A tyrosine flanked by leucines marks this site on the delta subunit of ATP synthase from Bacillota. Its ring offers both a hydrophobic face and a hydrogen-bonding hydroxyl, in a largely helical surface bordered by acidic side chains. The structures described here, and every judgment that a change raised, lowered or preserved binding, came from computation rather than measurement.

Target sequence: MTQIARLYGGSMYDLAAEEKITDTVMEQMQTIRQLFGENPDYVRLLSEPSIPKVERTKLLETAFGQEAERYLVNFLKLLCERGILGEYAGCCEEFTRRYNVDHNIATAVVTSAVALTEEQMKALKDKLEKLSGKTVTLTQKTDPTVLAGLRVELEGKQLDGTVKSRLDGLSRKLNELIV

The starting design was a 76-residue minibinder with this sequence: QIIERLKKMLKEAEKNKTKQGFEKLPSLLVKLLKRLDDDDDDDDDDDDEEREEIKRLAKEFIILYLKYIVEEIKKQ

Structure prediction before any mutation:
Amino acid sequence: MTQIARLYGGSMYDLAAEEKITDTVMEQMQTIRQLFGENPDYVRLLSEPSIPKVERTKLLETAFGQEAERYLVNFLKLLCERGILGEYAGCCEEFTRRYNVDHNIATAVVTSAVALTEEQMKALKDKLEKLSGKTVTLTQKTDPTVLAGLRVELEGKQLDGTVKSRLDGLSRKLNELIV
Amino acid sequence: QIIERLKKMLKEAEKNKTKQGFEKLPSLLVKLLKRLDDDDDDDDDDDDEEREEIKRLAKEFIILYLKYIVEEIKKQ
Repeated sequence: MTQIARLYGGSMYDLAAEEKITDTVMEQMQTIRQLFGENPDYVRLLSEPSIPKVERTKLLETAFGQEAERYLVNFLKLLCERGILGEYAGCCEEFTRRYNVDHNIATAVVTSAVALTEEQMKALKDKLEKLSGKTVTLTQKTDPTVLAGLRVELEGKQLDGTVKSRLDGLSRKLNELIV
Repeated sequence: QIIERLKKMLKEAEKNKTKQGFEKLPSLLVKLLKRLDDDDDDDDDDDDEEREEIKRLAKEFIILYLKYIVEEIKKQ
């Protein structure tokens, strides 16, 4: 994440928090990020110098109208005006980081060879919430190269040895339930 | 030839709103816009009309994809 993304994403969060619209901005921002990510050359097209900056911002305004949060549309227009629309994904990452801190949310990723059941996901989520003292957003990945057990990352870090020992018992119990 | 191909691609993307139509068109438009900017020592009026039509189609596609994004936001 660049310093530009940290500055602009953080400022967008501060504004959204002041205006009490962080949830709305979060939802819409992530939808836009997903669709930009599905078509990365579209962001390059929207950044083409052959289309003057004034015209690009007008296209954004025309297309969004009043259908999206005004502060978010204005944020997109600002990124276009500054020629940094390519930083949008990083801005979303910083906004999300600030949002999670303020809402006591930890993100966790579990990687396993076989997809976990809903019951297993709930059990793991509950253990991680007790361990962290935070609300946990748990996502799973399937990786067939994982031969046995679970790999768990909490807030981007694999669990240390002490914490891992406490979760190893859970991983073994979850494997027993799969069978 | 290229302009008629772009118009067909744009109509298909607008009608079907498929991921395939949205994926290929931006990269093509970027390449075309960059090539036209590089070829600036030709004073042929036909080239100027082609350049402006490619820009017009690019703007039309930009709006099309933005409106697609708006529809996805409204599903929330």

The binder's second helix lay across target residues N39 to S50. Its third ran from target Y42, L45 and L59 over F36 and F64 to Q28 and T31. Each variant carried one or more replacements in the binder and was compared with the parent, meaning the best design up to that point.

As a variant of the parent, V30→T was predicted to be a much weaker binder of the target. On the second helix, V30 had rested against target R44 and L45, whereas the variant could not be placed reliably. Threonine has nearly the shape of valine but trades a methyl for a hydroxyl, which may have been costly to bury beside a leucine.

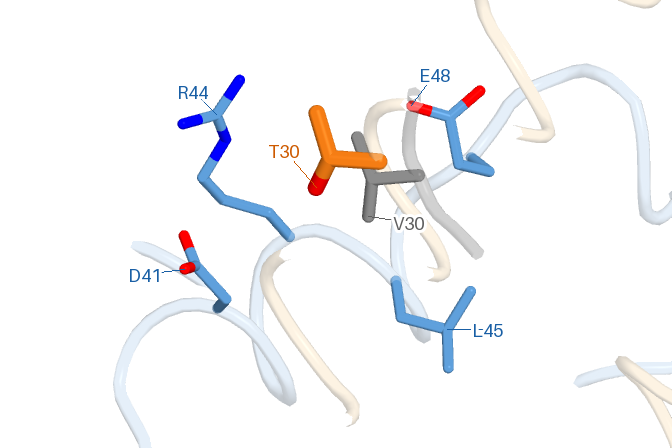
V30→T laid onto the parent's pose near target D41, R44, L45 and E48, with the old side chain gray, the new one orange and target residues blue. Throughout, dashed lines are the polar contacts of just the one model drawn; the discussion ignores those that don't recur across predictions.

In the I62→T variant, predicted recognition of the target was far poorer than in the parent. I62, on the third helix, had nestled among target Y42, L45, L46 and L59, with a backbone hydrogen bond to Y42. The variant's binding mode was uncertain, but a smaller, polar side chain probably filled this hydrophobic pocket badly.

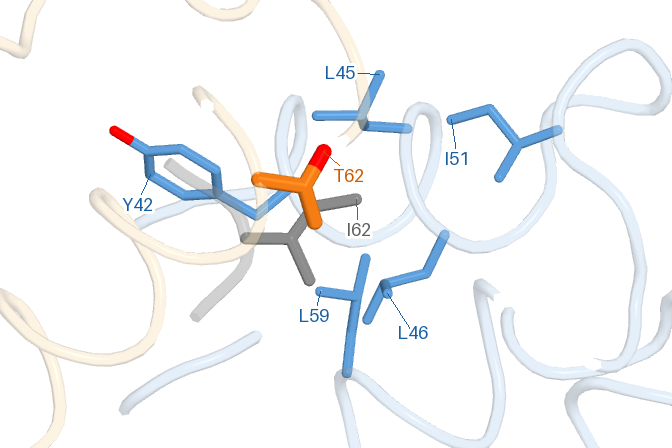
I62→T with target Y42, L45, L46, I51 and L59.

The computed consequence of E23→D + D37→Y + F61→I was greatly weakened binding. On the second helix, E23 had only grazed target E38 and N39, while D37 hydrogen-bonded to target S50 close to the like charge of E48. On the third, F61 had leaned on target Y42 and L45. No dependable complex emerged, and the loss could not be assigned to any one replacement.

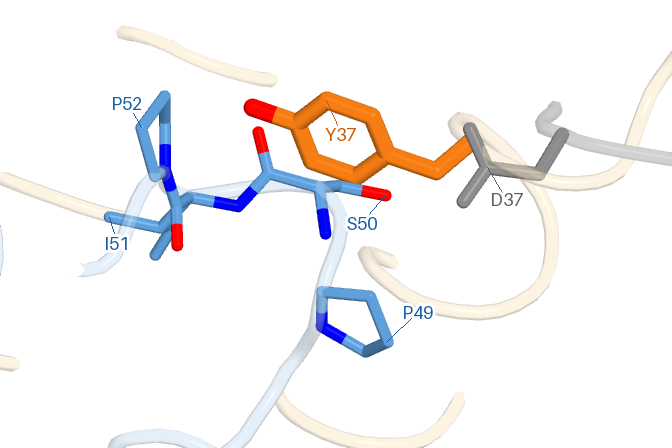
D37→Y laid onto the parent's pose beside target P49, S50, I51 and P52.

K59→A + F61→Y + K74→L, all on the third helix, made a far weaker predicted binder. In the parent, K59 had formed a salt bridge with target E55 and touched L59, and K74 had lain against target E67. The variant settled in a different position, with A59 just reaching target L7 and S11 and neither Y61 nor L74 in lasting contact. Removing lysines from beside acidic partners may have contributed, though the aromatic residue changed as well.

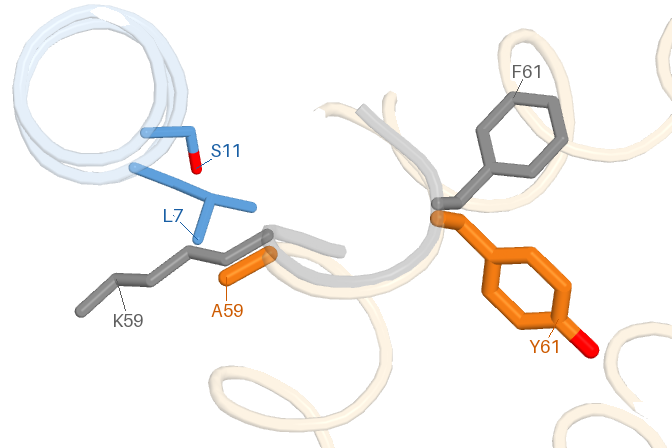
K59→A + F61→Y with the old binder laid onto the new pose, near target L7 and S11.

With L33→F + K34→N + K74→A, modelled recognition fell far below that of the parent. On the second helix, L33 had met target E48 and S50, and K34 had also touched E48. The variant added bulk beside that loop and removed positive charges near target E48 and E67. Either could have mattered, but without a trustworthy placement the cause stayed open.

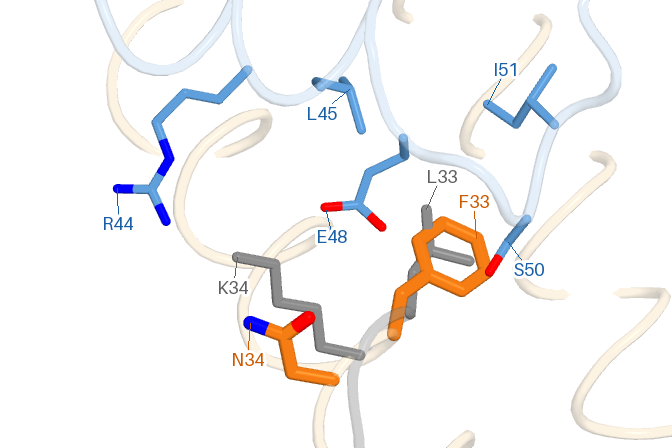
L33→F + K34→N laid onto the parent's pose, with target R44, L45, E48, S50 and I51.

The expected consequence of F22→L + K59→F + Y65→R was a severe weakening of binding. F22, on the second helix, had made a backbone hydrogen bond to target N39. Y65, on the third, had fitted against target L35, N39 and Y42 and hydrogen-bonded to the L35 backbone. The variant gave up both rings and the lysine that paired with target E55, and it had no well-defined binding mode to help separate these effects.

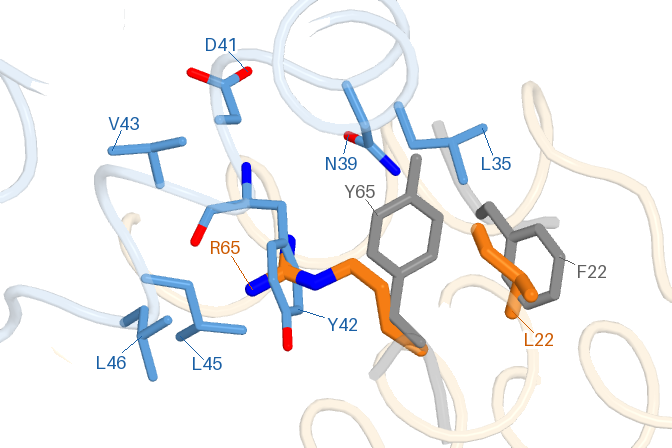
Y65→R + F22→L laid onto the parent's pose, with target L35, N39, D41, Y42, V43, L45 and L46.

A58→G was computed to be a weaker binder than the parent. A58 had only skimmed target L45 and I51, yet the variant shifted to another position, where G58 faintly touched target L7. Such light contacts hardly explain the result. Glycine's flexibility may instead have destabilized the third helix.

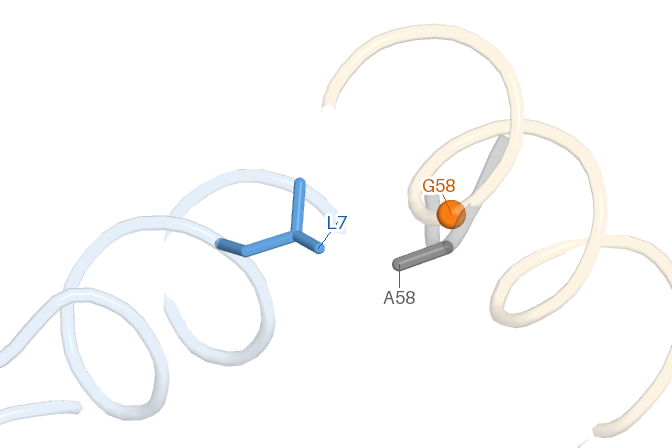
A58→G with the old binder laid onto the new pose, near target L7.

In the Y65→S variant, predicted recognition was much poorer than in the parent, and no convincing complex was found. Serine keeps a hydroxyl but is probably too short to reach the backbone of target L35, and it has no ring to cover L35, N39 and Y42. Made alone, this replacement showed how much the modelled interface relied on the binder's tyrosine.

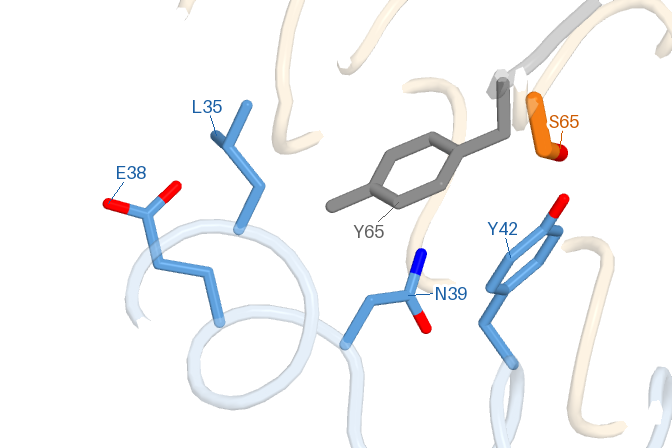
Y65→S laid onto the parent's pose, with target L35, E38, N39 and Y42.

The predicted consequence of I62→L was sharply weakened binding. The variant could not be positioned with any certainty, although leucine matches isoleucine in size and hydrophobicity and differs only in where it branches. Together with the threonine result, this suggested that the pocket among target Y42, L45, L46 and L59 selected for shape as well as nonpolar character.

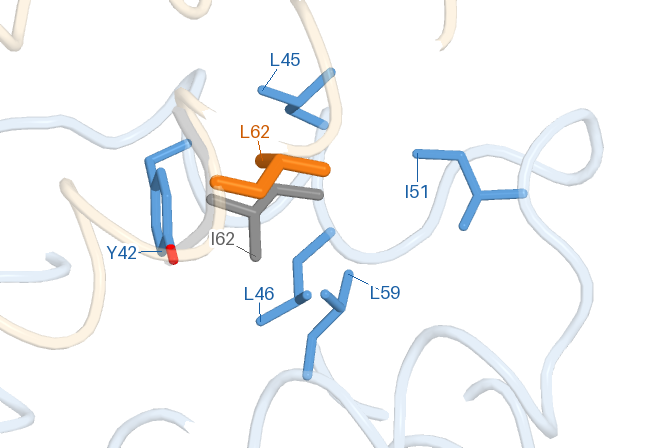
I62→L laid onto the parent's pose, with target Y42, L45, L46, I51 and L59.

Relative to the parent, V30→Y + F61→A + Y65→L was expected to be a far weaker binder. Y30 kept target R44 but lost L45, and A61 scarcely reached target Y42. L65 still met target N39 and Y42 but lost L35, including the hydrogen bond. Elsewhere, binder F22, S27 and L33 let go of target N39, D41 and S50, respectively. The outcome agreed with the earlier sensitivity of positions 30 and 65, without singling out a cause.

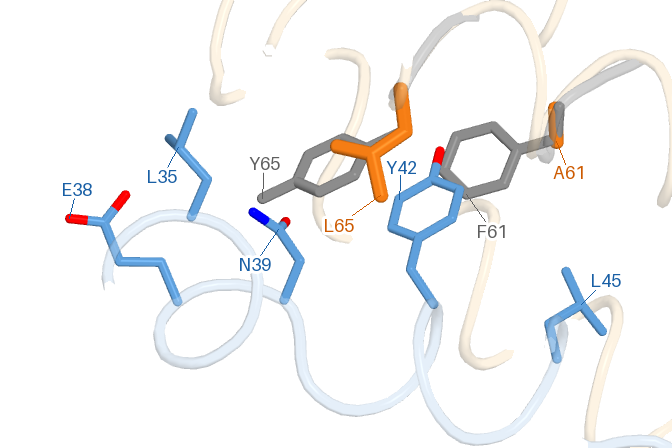
Y65→L + F61→A with target L35, E38, N39, Y42 and L45.

In the I63→L variant, predicted recognition of the target was improved over the parent. On the third helix, I63 had touched target L59 and T62. Leucine kept both and added target A63, while binder L66 gained contact with target L59. Branching farther from the backbone apparently suited this patch, although the same swap had been harmful one position earlier. This variant became the parent.

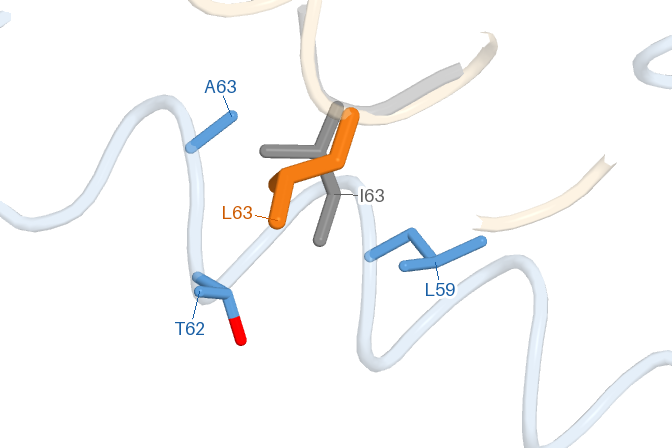
I63→L with target L59, T62 and A63.

The modelled consequence of K55→P was weakened binding. In the new parent, K55 on the third helix lay against target S50 and hydrogen-bonded to its backbone, whereas proline kept no regular contact. Proline cannot donate that bond and tends to disturb helices, so either effect may have been responsible.

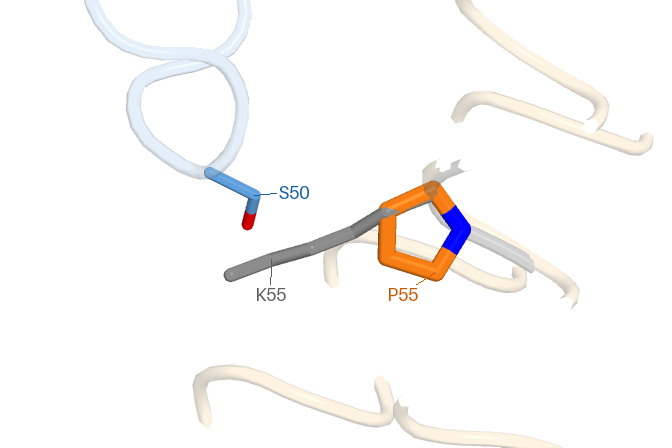
K55→P beside target S50.

As a variant of this parent, K59→I was a much weaker predicted binder. The lysine had touched target I51, E55 and L59 and formed a salt bridge with E55, while isoleucine retained only L59. Binder F22 and I73 gained contact with target Y42 and F64, but binder S27, K34 and F61 lost target D41, E48 and Y42. In this setting, the added hydrophobic contact apparently failed to make up for the salt bridge and the other losses.

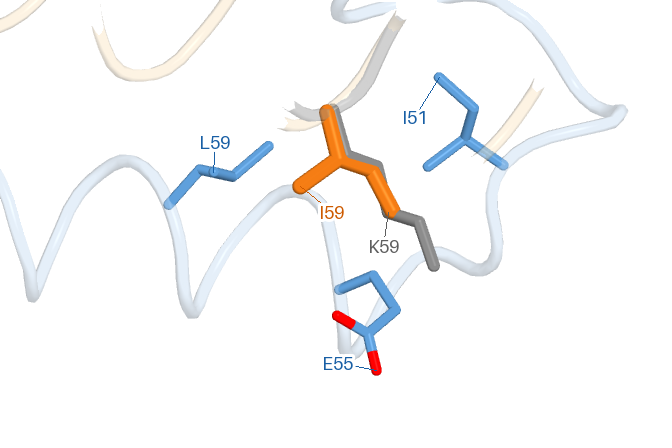
K59→I with target I51, E55 and L59.

With P26→G + K59→I + F61→A, computed recognition was greatly improved over the parent. P26, on the second helix, had pressed against target D41 and Y42, and G26 now made a backbone hydrogen bond to Y42. A61 hardly touched that tyrosine, while I59 reached both target I51 and L59. Binder F22 gained side-chain contact and a backbone hydrogen bond with Y42, and E23 gained a backbone hydrogen bond to target N39. Binder S27, K34 and D37 gave up interactions with target D41, E48 and S50.

Removing the proline and phenylalanine rings may have let the binder settle more closely around target Y42. Because K59→I alone had been harmful, the gain depended on one or both of its companions, whose roles were not separated. All three replacements were carried into the next parent.

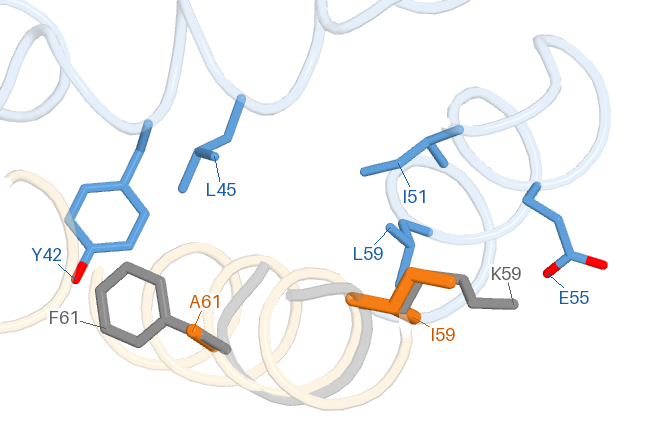
K59→I + F61→A with target Y42, L45, I51, E55 and L59.

The predicted consequence of K19→F + F22→I + K74→V was a large loss of binding. On the second helix, K19 had touched target E38, and F19 met L35 instead. I22 kept the interactions with target Y42, while V74 stayed beside target E67 but could not form the parent's salt bridge. Binder D37 gained a hydrogen bond to target S50, and Y65 engaged target F36. However, the backbone hydrogen bonds of binder E23 and S27 to target N39 and D41 disappeared, as did the contact of L63 with target A63. The polar losses plausibly outweighed the gains, though no replacement was isolated.

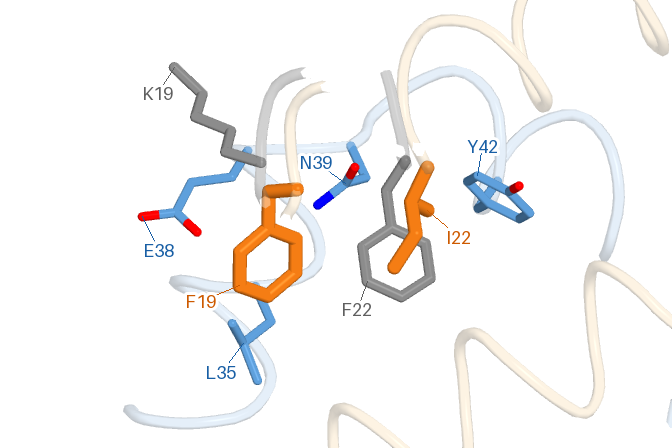
F22→I + K19→F with target L35, E38, N39 and Y42.

R51→H was predicted to bind the target about as well as the parent, which was retained. R51, on the third helix, had only brushed target S50, and histidine made no persistent contact. This peripheral side chain seemed to contribute little.

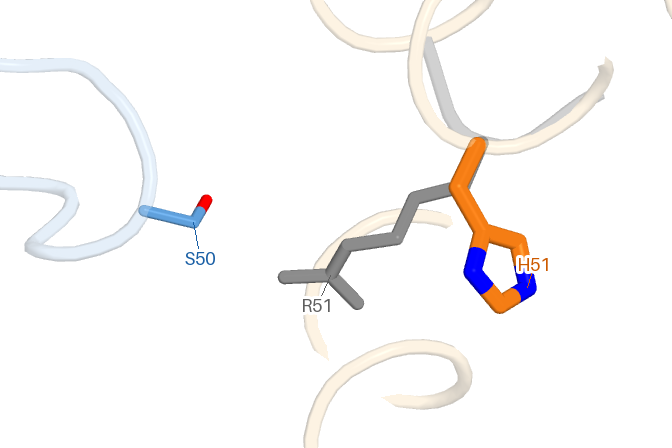
R51→H near target S50.

In the E23→K variant, expected recognition was roughly equal to that of the parent. The backbone hydrogen bond from position 23 to target N39 gave way to faint contacts with N39 and D41, while binder K19 gained a salt bridge with target E38. These changes may have offset each other, and the replacement was not kept.

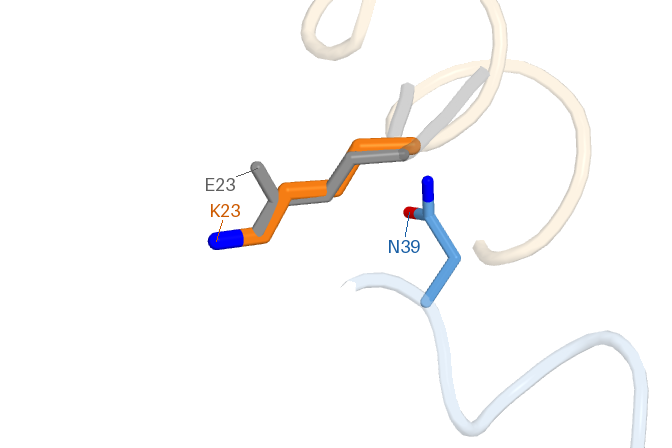
E23→K beside target N39.

The best design overall therefore carried P26→G + K59→I + F61→A + I63→L. It was predicted to bind far better than the starting design, with a confidently modelled interface.

Final sequence: QIIERLKKMLKEAEKNKTKQGFEKLGSLLVKLLKRLDDDDDDDDDDDDEEREEIKRLAIEAILLYLKYIVEEIKKQ

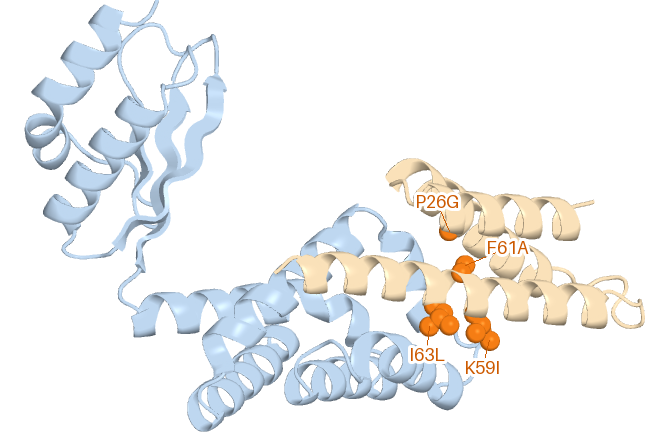
The final complex, with the target pale blue, the binder pale orange and the side chains that differ from the start as orange spheres.

The predictions favored a closely fitted hydrophobic core on the binder's third helix: isoleucine at 62 against target L45, L46 and L59, leucine at 63 against target L59, T62 and A63, and tyrosine at 65 covering target L35, N39 and Y42 while hydrogen-bonding to the L35 backbone. Binder L66, I69, V70 and I73 extended that core over target F36, F64 and their neighbors, although they were never varied. On the second helix, the preferred arrangement was a compact nonpolar valine at 30 and backbone hydrogen bonds to target N39, D41 and Y42. Glycine at 26, alanine at 61 and isoleucine at 59 were favored as a set.

At the rim, the models supported keeping binder K55 beside target S50 and, less certainly, K74 beside target E67, while positions 23 and 51 tolerated the replacements tried. They argued against threonine at 30 or 62, leucine at 62, losing the tyrosine at 65, placing proline at 55 or glycine at 58 in the third helix, and exchanging K59 for isoleucine on its own.